Client: My target is an HTH marR-type domain-containing protein from Bacillales: MDKRLIEAVELFEDVMVFGTERVLKNVKADIWQEYSREQLQVLKILHKNGPLSAGTLAELQHVHKSAISGRLKKLEEKKLIEIIKSPEDQRSKLIKLTEQGANVVQESDQAVYDYIETLFADQVNDQELEQFVTMFKKIRSILRLEGPTHESDTEI

My starting minibinder is: SEEEKINEEAKELAKLAAQRMVAKFDIVIARAESEENKKVYKQAKEQVKIQYEKYKDGGMKGLLQWMYGVFMKLLAILKGEN

Here is the predicted structure of the unmutated complex.
Amino acid sequence: MDKRLIEAVELFEDVMVFGTERVLKNVKADIWQEYSREQLQVLKILHKNGPLSAGTLAELQHVHKSAISGRLKKLEEKKLIEIIKSPEDQRSKLIKLTEQGANVVQESDQAVYDYIETLFADQVNDQELEQFVTMFKKIRSILRLEGPTHESDTEI
Amino acid sequence: SEEEKINEEAKELAKLAAQRMVAKFDIVIARAESEENKKVYKQAKEQVKIQYEKYKDGGMKGLLQWMYGVFMKLLAILKGEN
């Protein structure tokens, strides 16, 4: 096996473990003080998937429906979600992210990216960043072309 | 064959890499400043193991899939998606 690949794997180990620690210790956002991780996860699920039932949210969070009810109540009180009738079945209710809820999700993500950007400030030039993006595009392409296309694409 | 040898080497490297990452996360967990951070590091450690079990038999491709999966899952955890 190419020694450069072995070195890359060993560097990956350190970067991912200690990078995770570094980012988690240093990202400070008022959102993390105001909302639980579980509540923010509900908002992120709705942001990604659009309106969902409480039952579907419980399945996606791997919890009982009663746990979801408590999370939804607090989020609704803060006007981050709203309840709408399903267009497919007017007896069914869907949970929808409000504009304020979408802003909370965006602010939460931005705090992580802002910190990562500060780590690279003055350390990584535009050419190096472009090379990094290009390499990730190649890896994504290789993984889709060399294995089960749907499983590789959808699981990540 | 040469391909089979490379694939067996890749499986061994993935095994060692996953074991070393778990051990390093145990260090990070032991020094965590808060119970909230400790929970996040434990979730990250579990994803390293889950992704390893998923791809451990895939040789060179499995090694790359494991690394990519770990990267994406740990980033999601940091963003609060897990």

Consultant: All structures and binding effects here come from computation, not measurement.

Client: What happens with p.Tyr55Ile and p.Phe71His in the binder?

Consultant: The predicted effect is neutral, so the starting design remains the template. Position 55 has no stable target contact either way. In helix 3, His71 keeps Phe71's contact with target Met16 but loses target Phe136, at no evident cost.

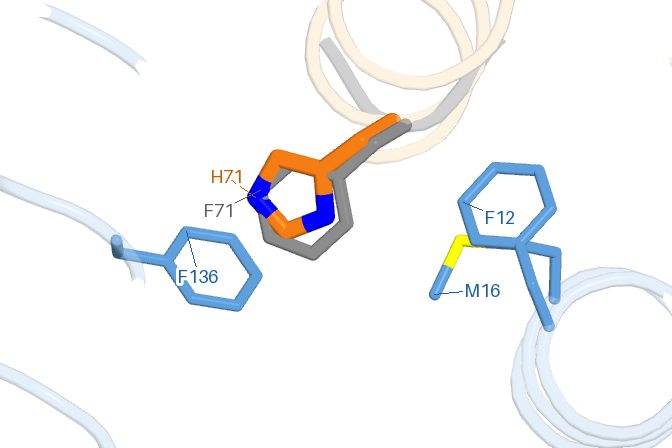
p.Phe71His beside target Phe12, Met16 and Phe136, with the old side chain gray, the new one orange and target residues blue. Throughout, dashed lines are the polar contacts of just the one model drawn; some don't hold up in repeat predictions, and the text doesn't count them.

Client: And p.Gln65Asn with p.Gly69Lys?

Consultant: Affinity is expected to stay about the same, and neither is kept. The shorter Asn65 still reaches target Leu143, while position 69 finds no lasting partner. Binder Lys61 trades a backbone hydrogen bond to target Glu146 for a salt bridge.

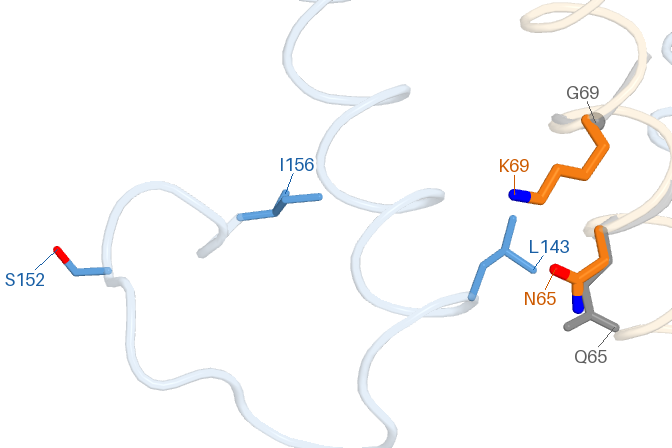
p.Gln65Asn and p.Gly69Lys with target Leu143, Ser152 and Ile156.

Client: How about p.Lys79Tyr and p.Gly80Ala?

Consultant: The modelled interface improves, and this candidate becomes the template. At the end of helix 3, Tyr79 retains the backbone hydrogen bond to target Lys44 and contact with Val112, exchanging target Tyr113 for Asp109. Ala80 rests against target Arg37, which glycine only grazed. Binder Glu81 gains a salt bridge to target Lys44, and binder Asn82 a hydrogen bond to target Leu60's backbone. The tail may be better seated, though neither replacement can take sole credit.

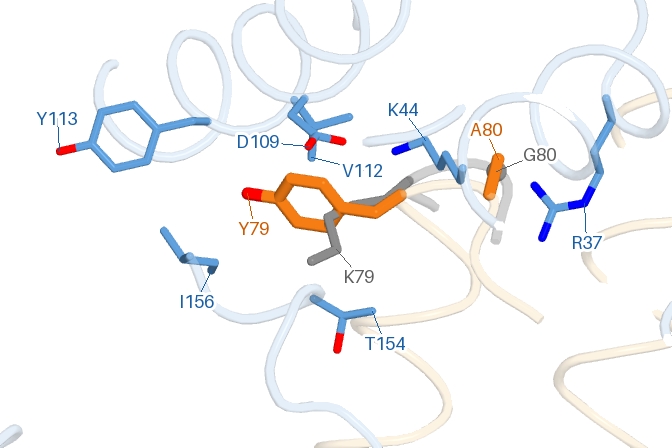
p.Lys79Tyr and p.Gly80Ala with target Arg37, Lys44, Asp109, Val112 and Tyr113.

Client: What do p.Lys24Thr and p.Met67Asn do?

Consultant: They are expected to reduce affinity sharply and are dropped. Thr24, in helix 1, still touches target Val17 and Phe18 but loses lysine's salt bridges to target Glu13 and Asp14. Asn67 keeps target Phe12 but loses Val9. Lost charge pairing and a polar group in a hydrophobic patch could both contribute.

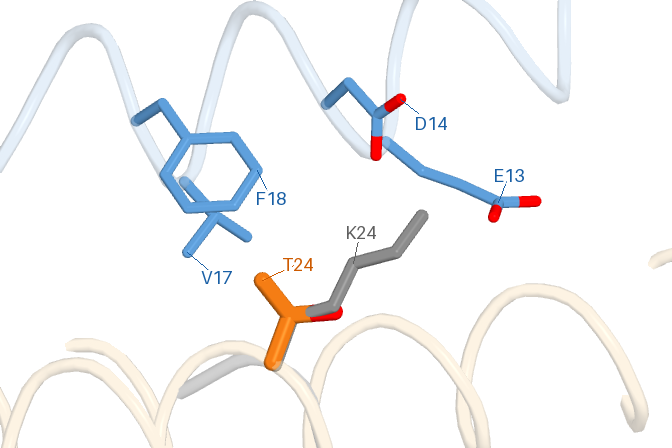
p.Lys24Thr with target Glu13, Asp14, Val17 and Phe18.

Client: What about p.Leu13Tyr with p.Arg31His?

Consultant: The modelled interface holds level, so the template stands. Tyr13 keeps leucine's contacts with target Ile6 and Val9, reaches Met1, and hydrogen-bonds to Glu10 and the Ile6 backbone. His31 loses arginine's salt bridge to target Glu21. These changes may cancel, or both may matter little.

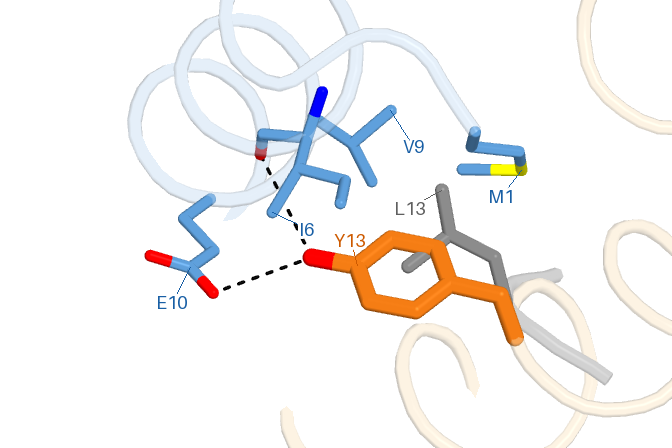
p.Leu13Tyr with target Met1, Ile6, Val9 and Glu10.

Client: And p.Tyr41Leu plus p.Leu78Thr?

Consultant: The predicted effect is strongly negative, and both are discarded. Leu41, in helix 2, keeps target Leu24 but loses Glu21; Thr78 keeps target Val23 but loses Thr20. The smaller side chains probably cover this target helix less well. The tail's links to target Lys44 and Leu60 from binder Glu81 and Asn82 also disappear.

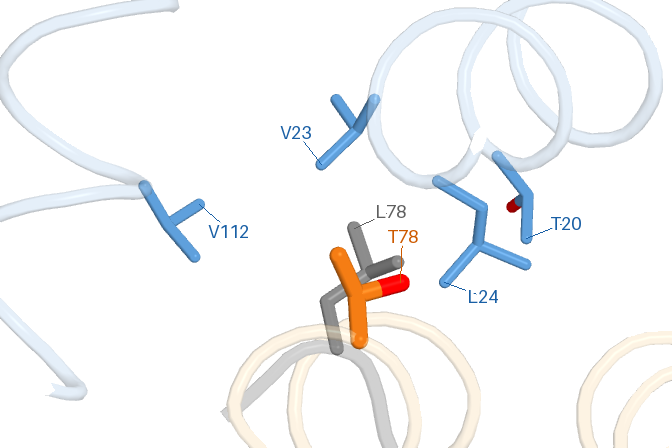
p.Leu78Thr with target Thr20, Val23, Leu24 and Val112.

Client: How does p.Leu13Arg with p.Phe71Leu fare?

Consultant: It is expected to neither help nor hurt, leaving the template unchanged. Arg13 keeps target Ile6 and exchanges Val9 for Met1. Leu71 meets target Met16 and Phe136 just as phenylalanine does, suggesting that the ring is dispensable.

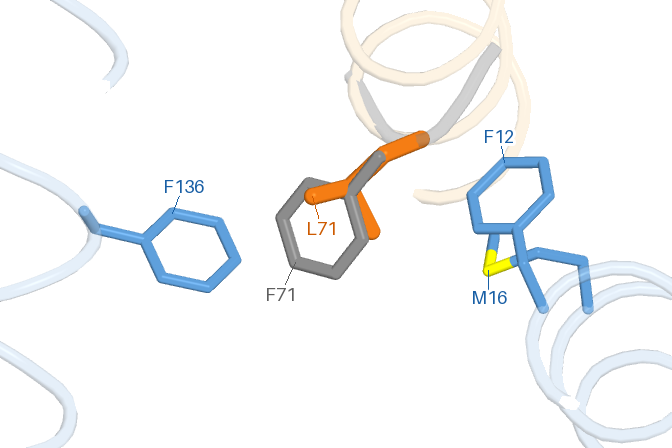
p.Phe71Leu with target Phe12, Met16 and Phe136.

Client: What about p.Gln65Tyr and p.Lys73Ser?

Consultant: The modelled interface deteriorates markedly, so neither is adopted. Tyr65 still touches target Leu143 and adds a hydrogen bond to its backbone, while position 73 has no regular partner before or after. These local contacts don't explain the drop, although binder Glu81 and Asn82 again lose their links to target Lys44 and Leu60.

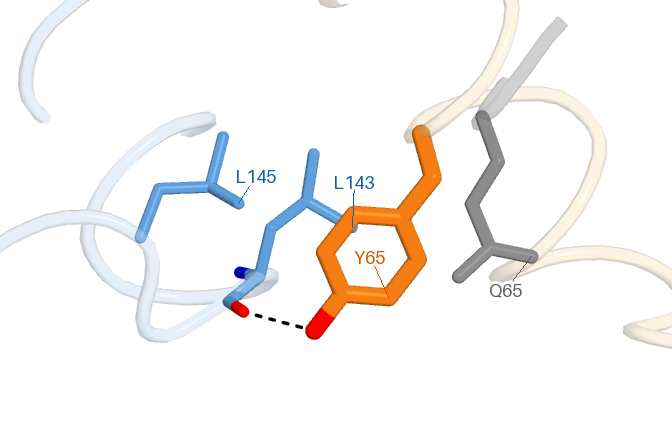
p.Gln65Tyr with target Leu143 and Leu145.

Client: And p.Met21Ala with p.Phe25Trp?

Consultant: This pair is expected to hurt considerably and is set aside. Met21 spans target Phe12, Glu13 and Val17, whereas alanine only brushes Val17, probably leaving a gap. Trp25 keeps target Val17 and reaches Thr20, but binder Leu78 loses that threonine, and binder Ile77 loses its backbone hydrogen bond to target Arg37. The larger ring may disturb its neighbors.

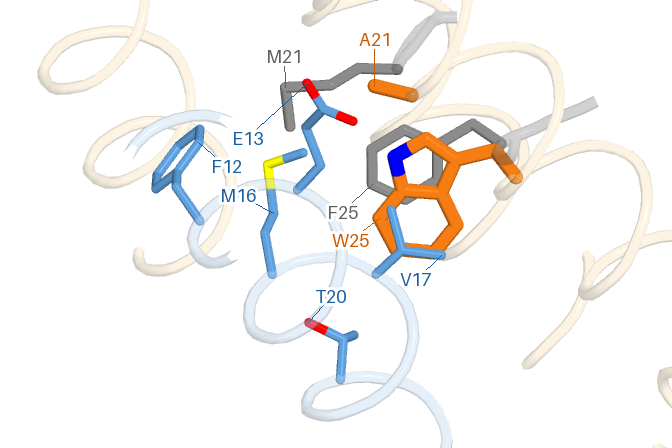
p.Met21Ala and p.Phe25Trp with target Phe12, Glu13, Met16, Val17 and Thr20.

Client: What comes of p.Val28Arg and p.Tyr79Glu?

Consultant: The predicted effect is heavily negative, so the template stays. Arg28 keeps valine's contacts and adds target Val17 and a salt bridge to Glu21, but neighboring binder Lys24 loses target Glu13 and Phe18. Glu79 gains hydrogen bonds to target Ser108 and Tyr113, yet loses Val112 and brings a negative charge near Asp109. Repulsion there may outweigh the new bonds.

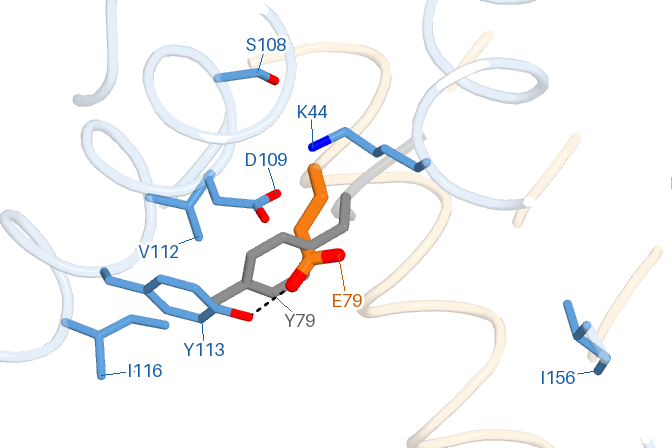
p.Tyr79Glu with target Lys44, Ser108, Asp109, Val112 and Tyr113.

Client: How about p.Glu36Phe and p.Val40Gly?

Consultant: They are expected to enhance affinity, and both enter the template. In helix 2, Glu36 sat near the like-charged target Glu38; Phe36 instead nestles against target Trp32, Ser36, Arg37 and Leu40. Gly40 largely gives up valine's contacts with target Leu24 and Arg37, which may let the helix settle closer. Consistent with that, binder Asn37 and Gln43 gain hydrogen bonds to target Leu24's backbone and Gln41, respectively. Their separate contributions are unresolved.

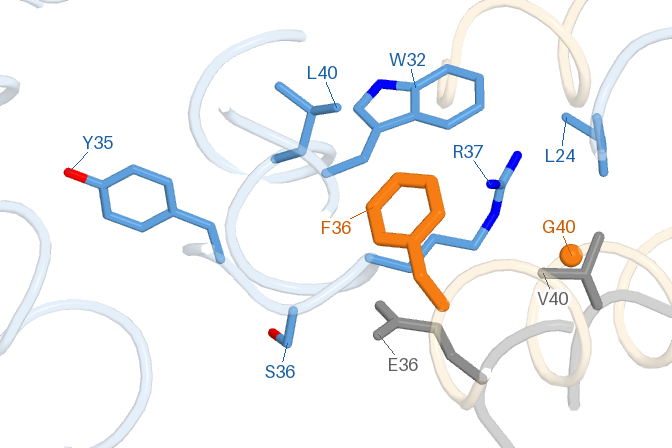
p.Glu36Phe and p.Val40Gly with target Leu24, Trp32, Ser36, Arg37 and Leu40.

Client: And p.Phe25Ile with p.Ala80Asp?

Consultant: They are expected to hurt badly and are rejected. No reliable binding arrangement emerges, so the new contacts are unknown. In the template, Phe25 covers target Val17 and Thr20, and Ala80 now touches target Leu40. Losing the ring or placing a charge beside leucine might be responsible.

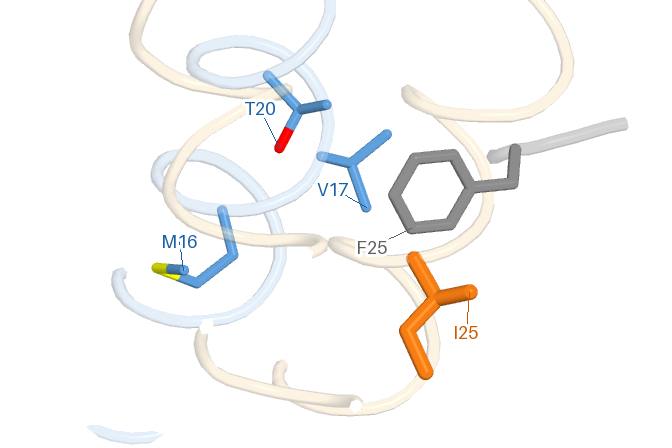
p.Phe25Ile overlaid on the template's pose, with target Met16, Val17 and Thr20.

Client: What about p.Arg31Glu and p.Asn37Gln?

Consultant: The predicted effect is negligible, and neither carries forward. Glu31 turns a salt bridge with target Glu21 into a like-charge encounter, suggesting that the bridge matters little. Gln37 loses asparagine's hydrogen bond to target Leu24's backbone but still touches that residue and reaches target Lys25.

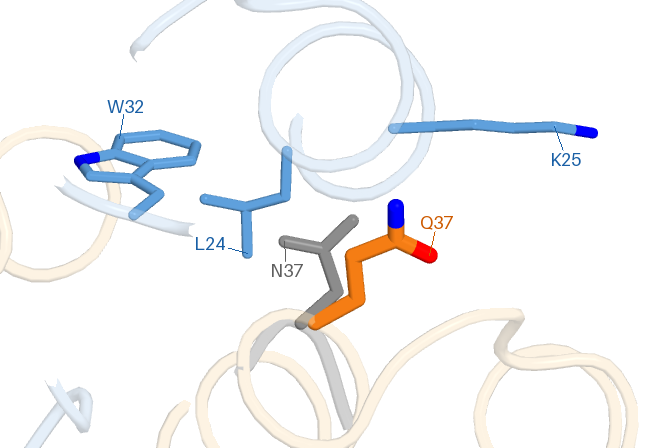
p.Asn37Gln with target Leu24, Lys25 and Trp32.

Client: How do p.Phe25Leu and p.Gly40Leu do?

Consultant: The modelled interface deteriorates greatly, so the template is retained. Leu25 keeps target Val17 but loses Thr20. Leu40 restores contact with target Leu24 and Arg37, yet binder Phe36, Lys39 and Tyr41 lose target Ser36, Glu38 and Thr20, respectively. Its bulk may push helix 2 outward, though the missing ring at 25 could matter as much.

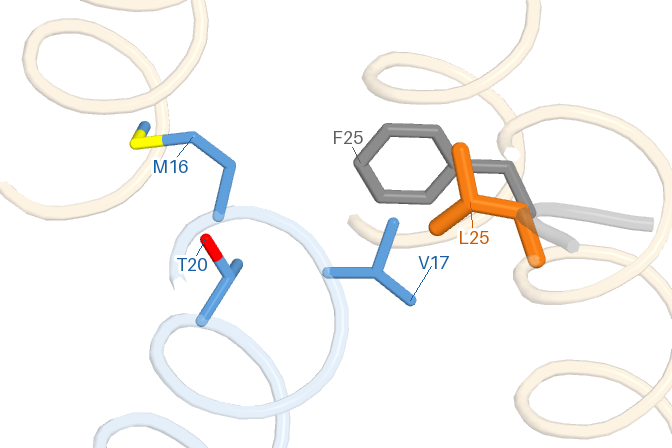
p.Phe25Leu with target Met16, Val17 and Thr20.

Client: And p.Phe36Leu with p.Leu74Ile?

Consultant: This candidate is expected to reduce affinity substantially and is not kept. The binder shifts on the target, and Leu36 holds none of phenylalanine's contacts around target Trp32. Ile74 touches target Val17 instead of Met16, and binder Gln43 loses its hydrogen bonds to target Arg37 and Gln41. The ring may be an anchor, but branching at 74 could also drive the shift.

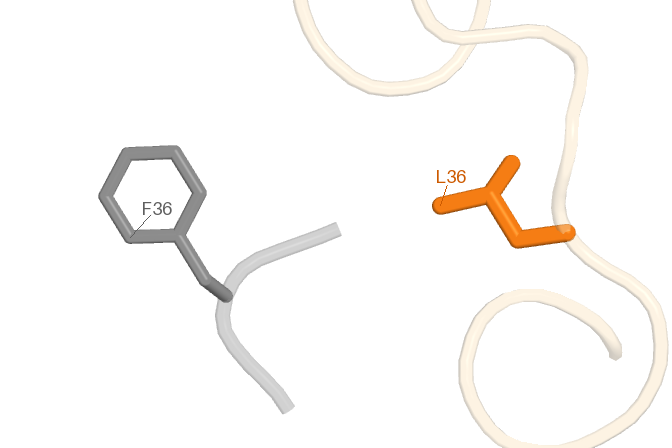
p.Phe36Leu with the earlier binder overlaid on the new pose, and no target residue near enough to draw.

Client: What about p.Val28Ala and p.Gln65Ser?

Consultant: Expected affinity is essentially unchanged, as is the template. Ala28 keeps target Glu21 but loses Phe18, and Ser65 only skims target Leu143. Binder Lys24 also loses target Phe18 and its Glu13 salt bridge, so these contacts appear expendable here.

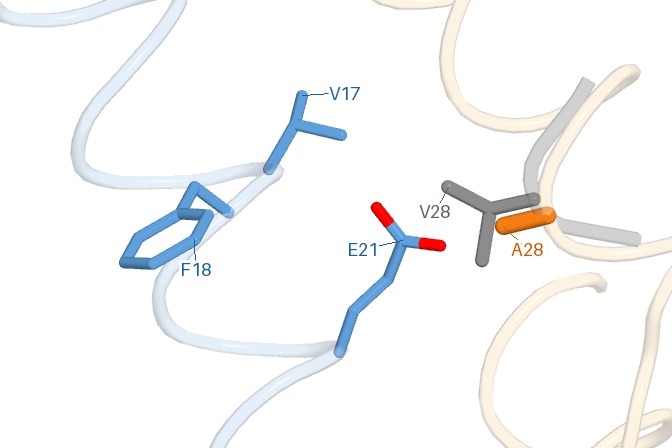
p.Val28Ala with target Val17, Phe18 and Glu21.

Client: And p.Glu9Tyr with p.Tyr55Trp?

Consultant: The modelled interface is comparable, and neither is taken up. Tyr9 still touches target Met1, trading glutamate's hydrogen bond to that backbone for contact with target Ile6. Position 55 still has no persistent target partner.

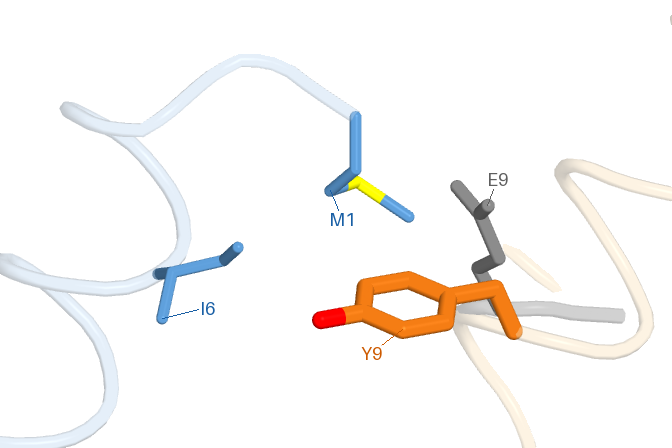
p.Glu9Tyr with target Met1 and Ile6.

Client: Which design is best overall?

Consultant: The one carrying p.Glu36Phe, p.Val40Gly, p.Lys79Tyr and p.Gly80Ala. Its modelled interface is confident and far better than the starting design's: SEEEKINEEAKELAKLAAQRMVAKFDIVIARAESEFNKKGYKQAKEQVKIQYEKYKDGGMKGLLQWMYGVFMKLLAILYAEN

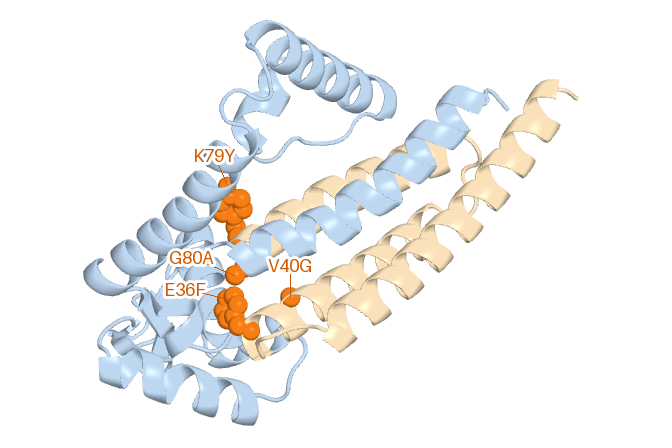
The final complex, with the target pale blue, the binder pale orange and the replaced side chains as orange spheres.

Client: What does this target want from a binder?

Consultant: The predictions favor hydrophobic coverage of the target helix running from Val9 to Leu24, supplied by binder Met21, Phe25, Tyr41, Met67, Leu74 and Leu78, with Lys24 facing the target's acidic Glu13 and Asp14. They also favor an aromatic binder residue at 36 against target Trp32 and Leu40, paired with glycine at 40, and Tyr79 with Ala80 near target Val112 and Leu40. Binder positions 9, 13, 31, 55 and 71 look more tolerant.

Because the replacements came in pairs, each preference is an inference. The predictions argue against shrinking or adding polarity to the central hydrophobic side chains, replacing binder Phe25 or Phe36, enlarging position 40, and placing acidic residues at 79 or 80.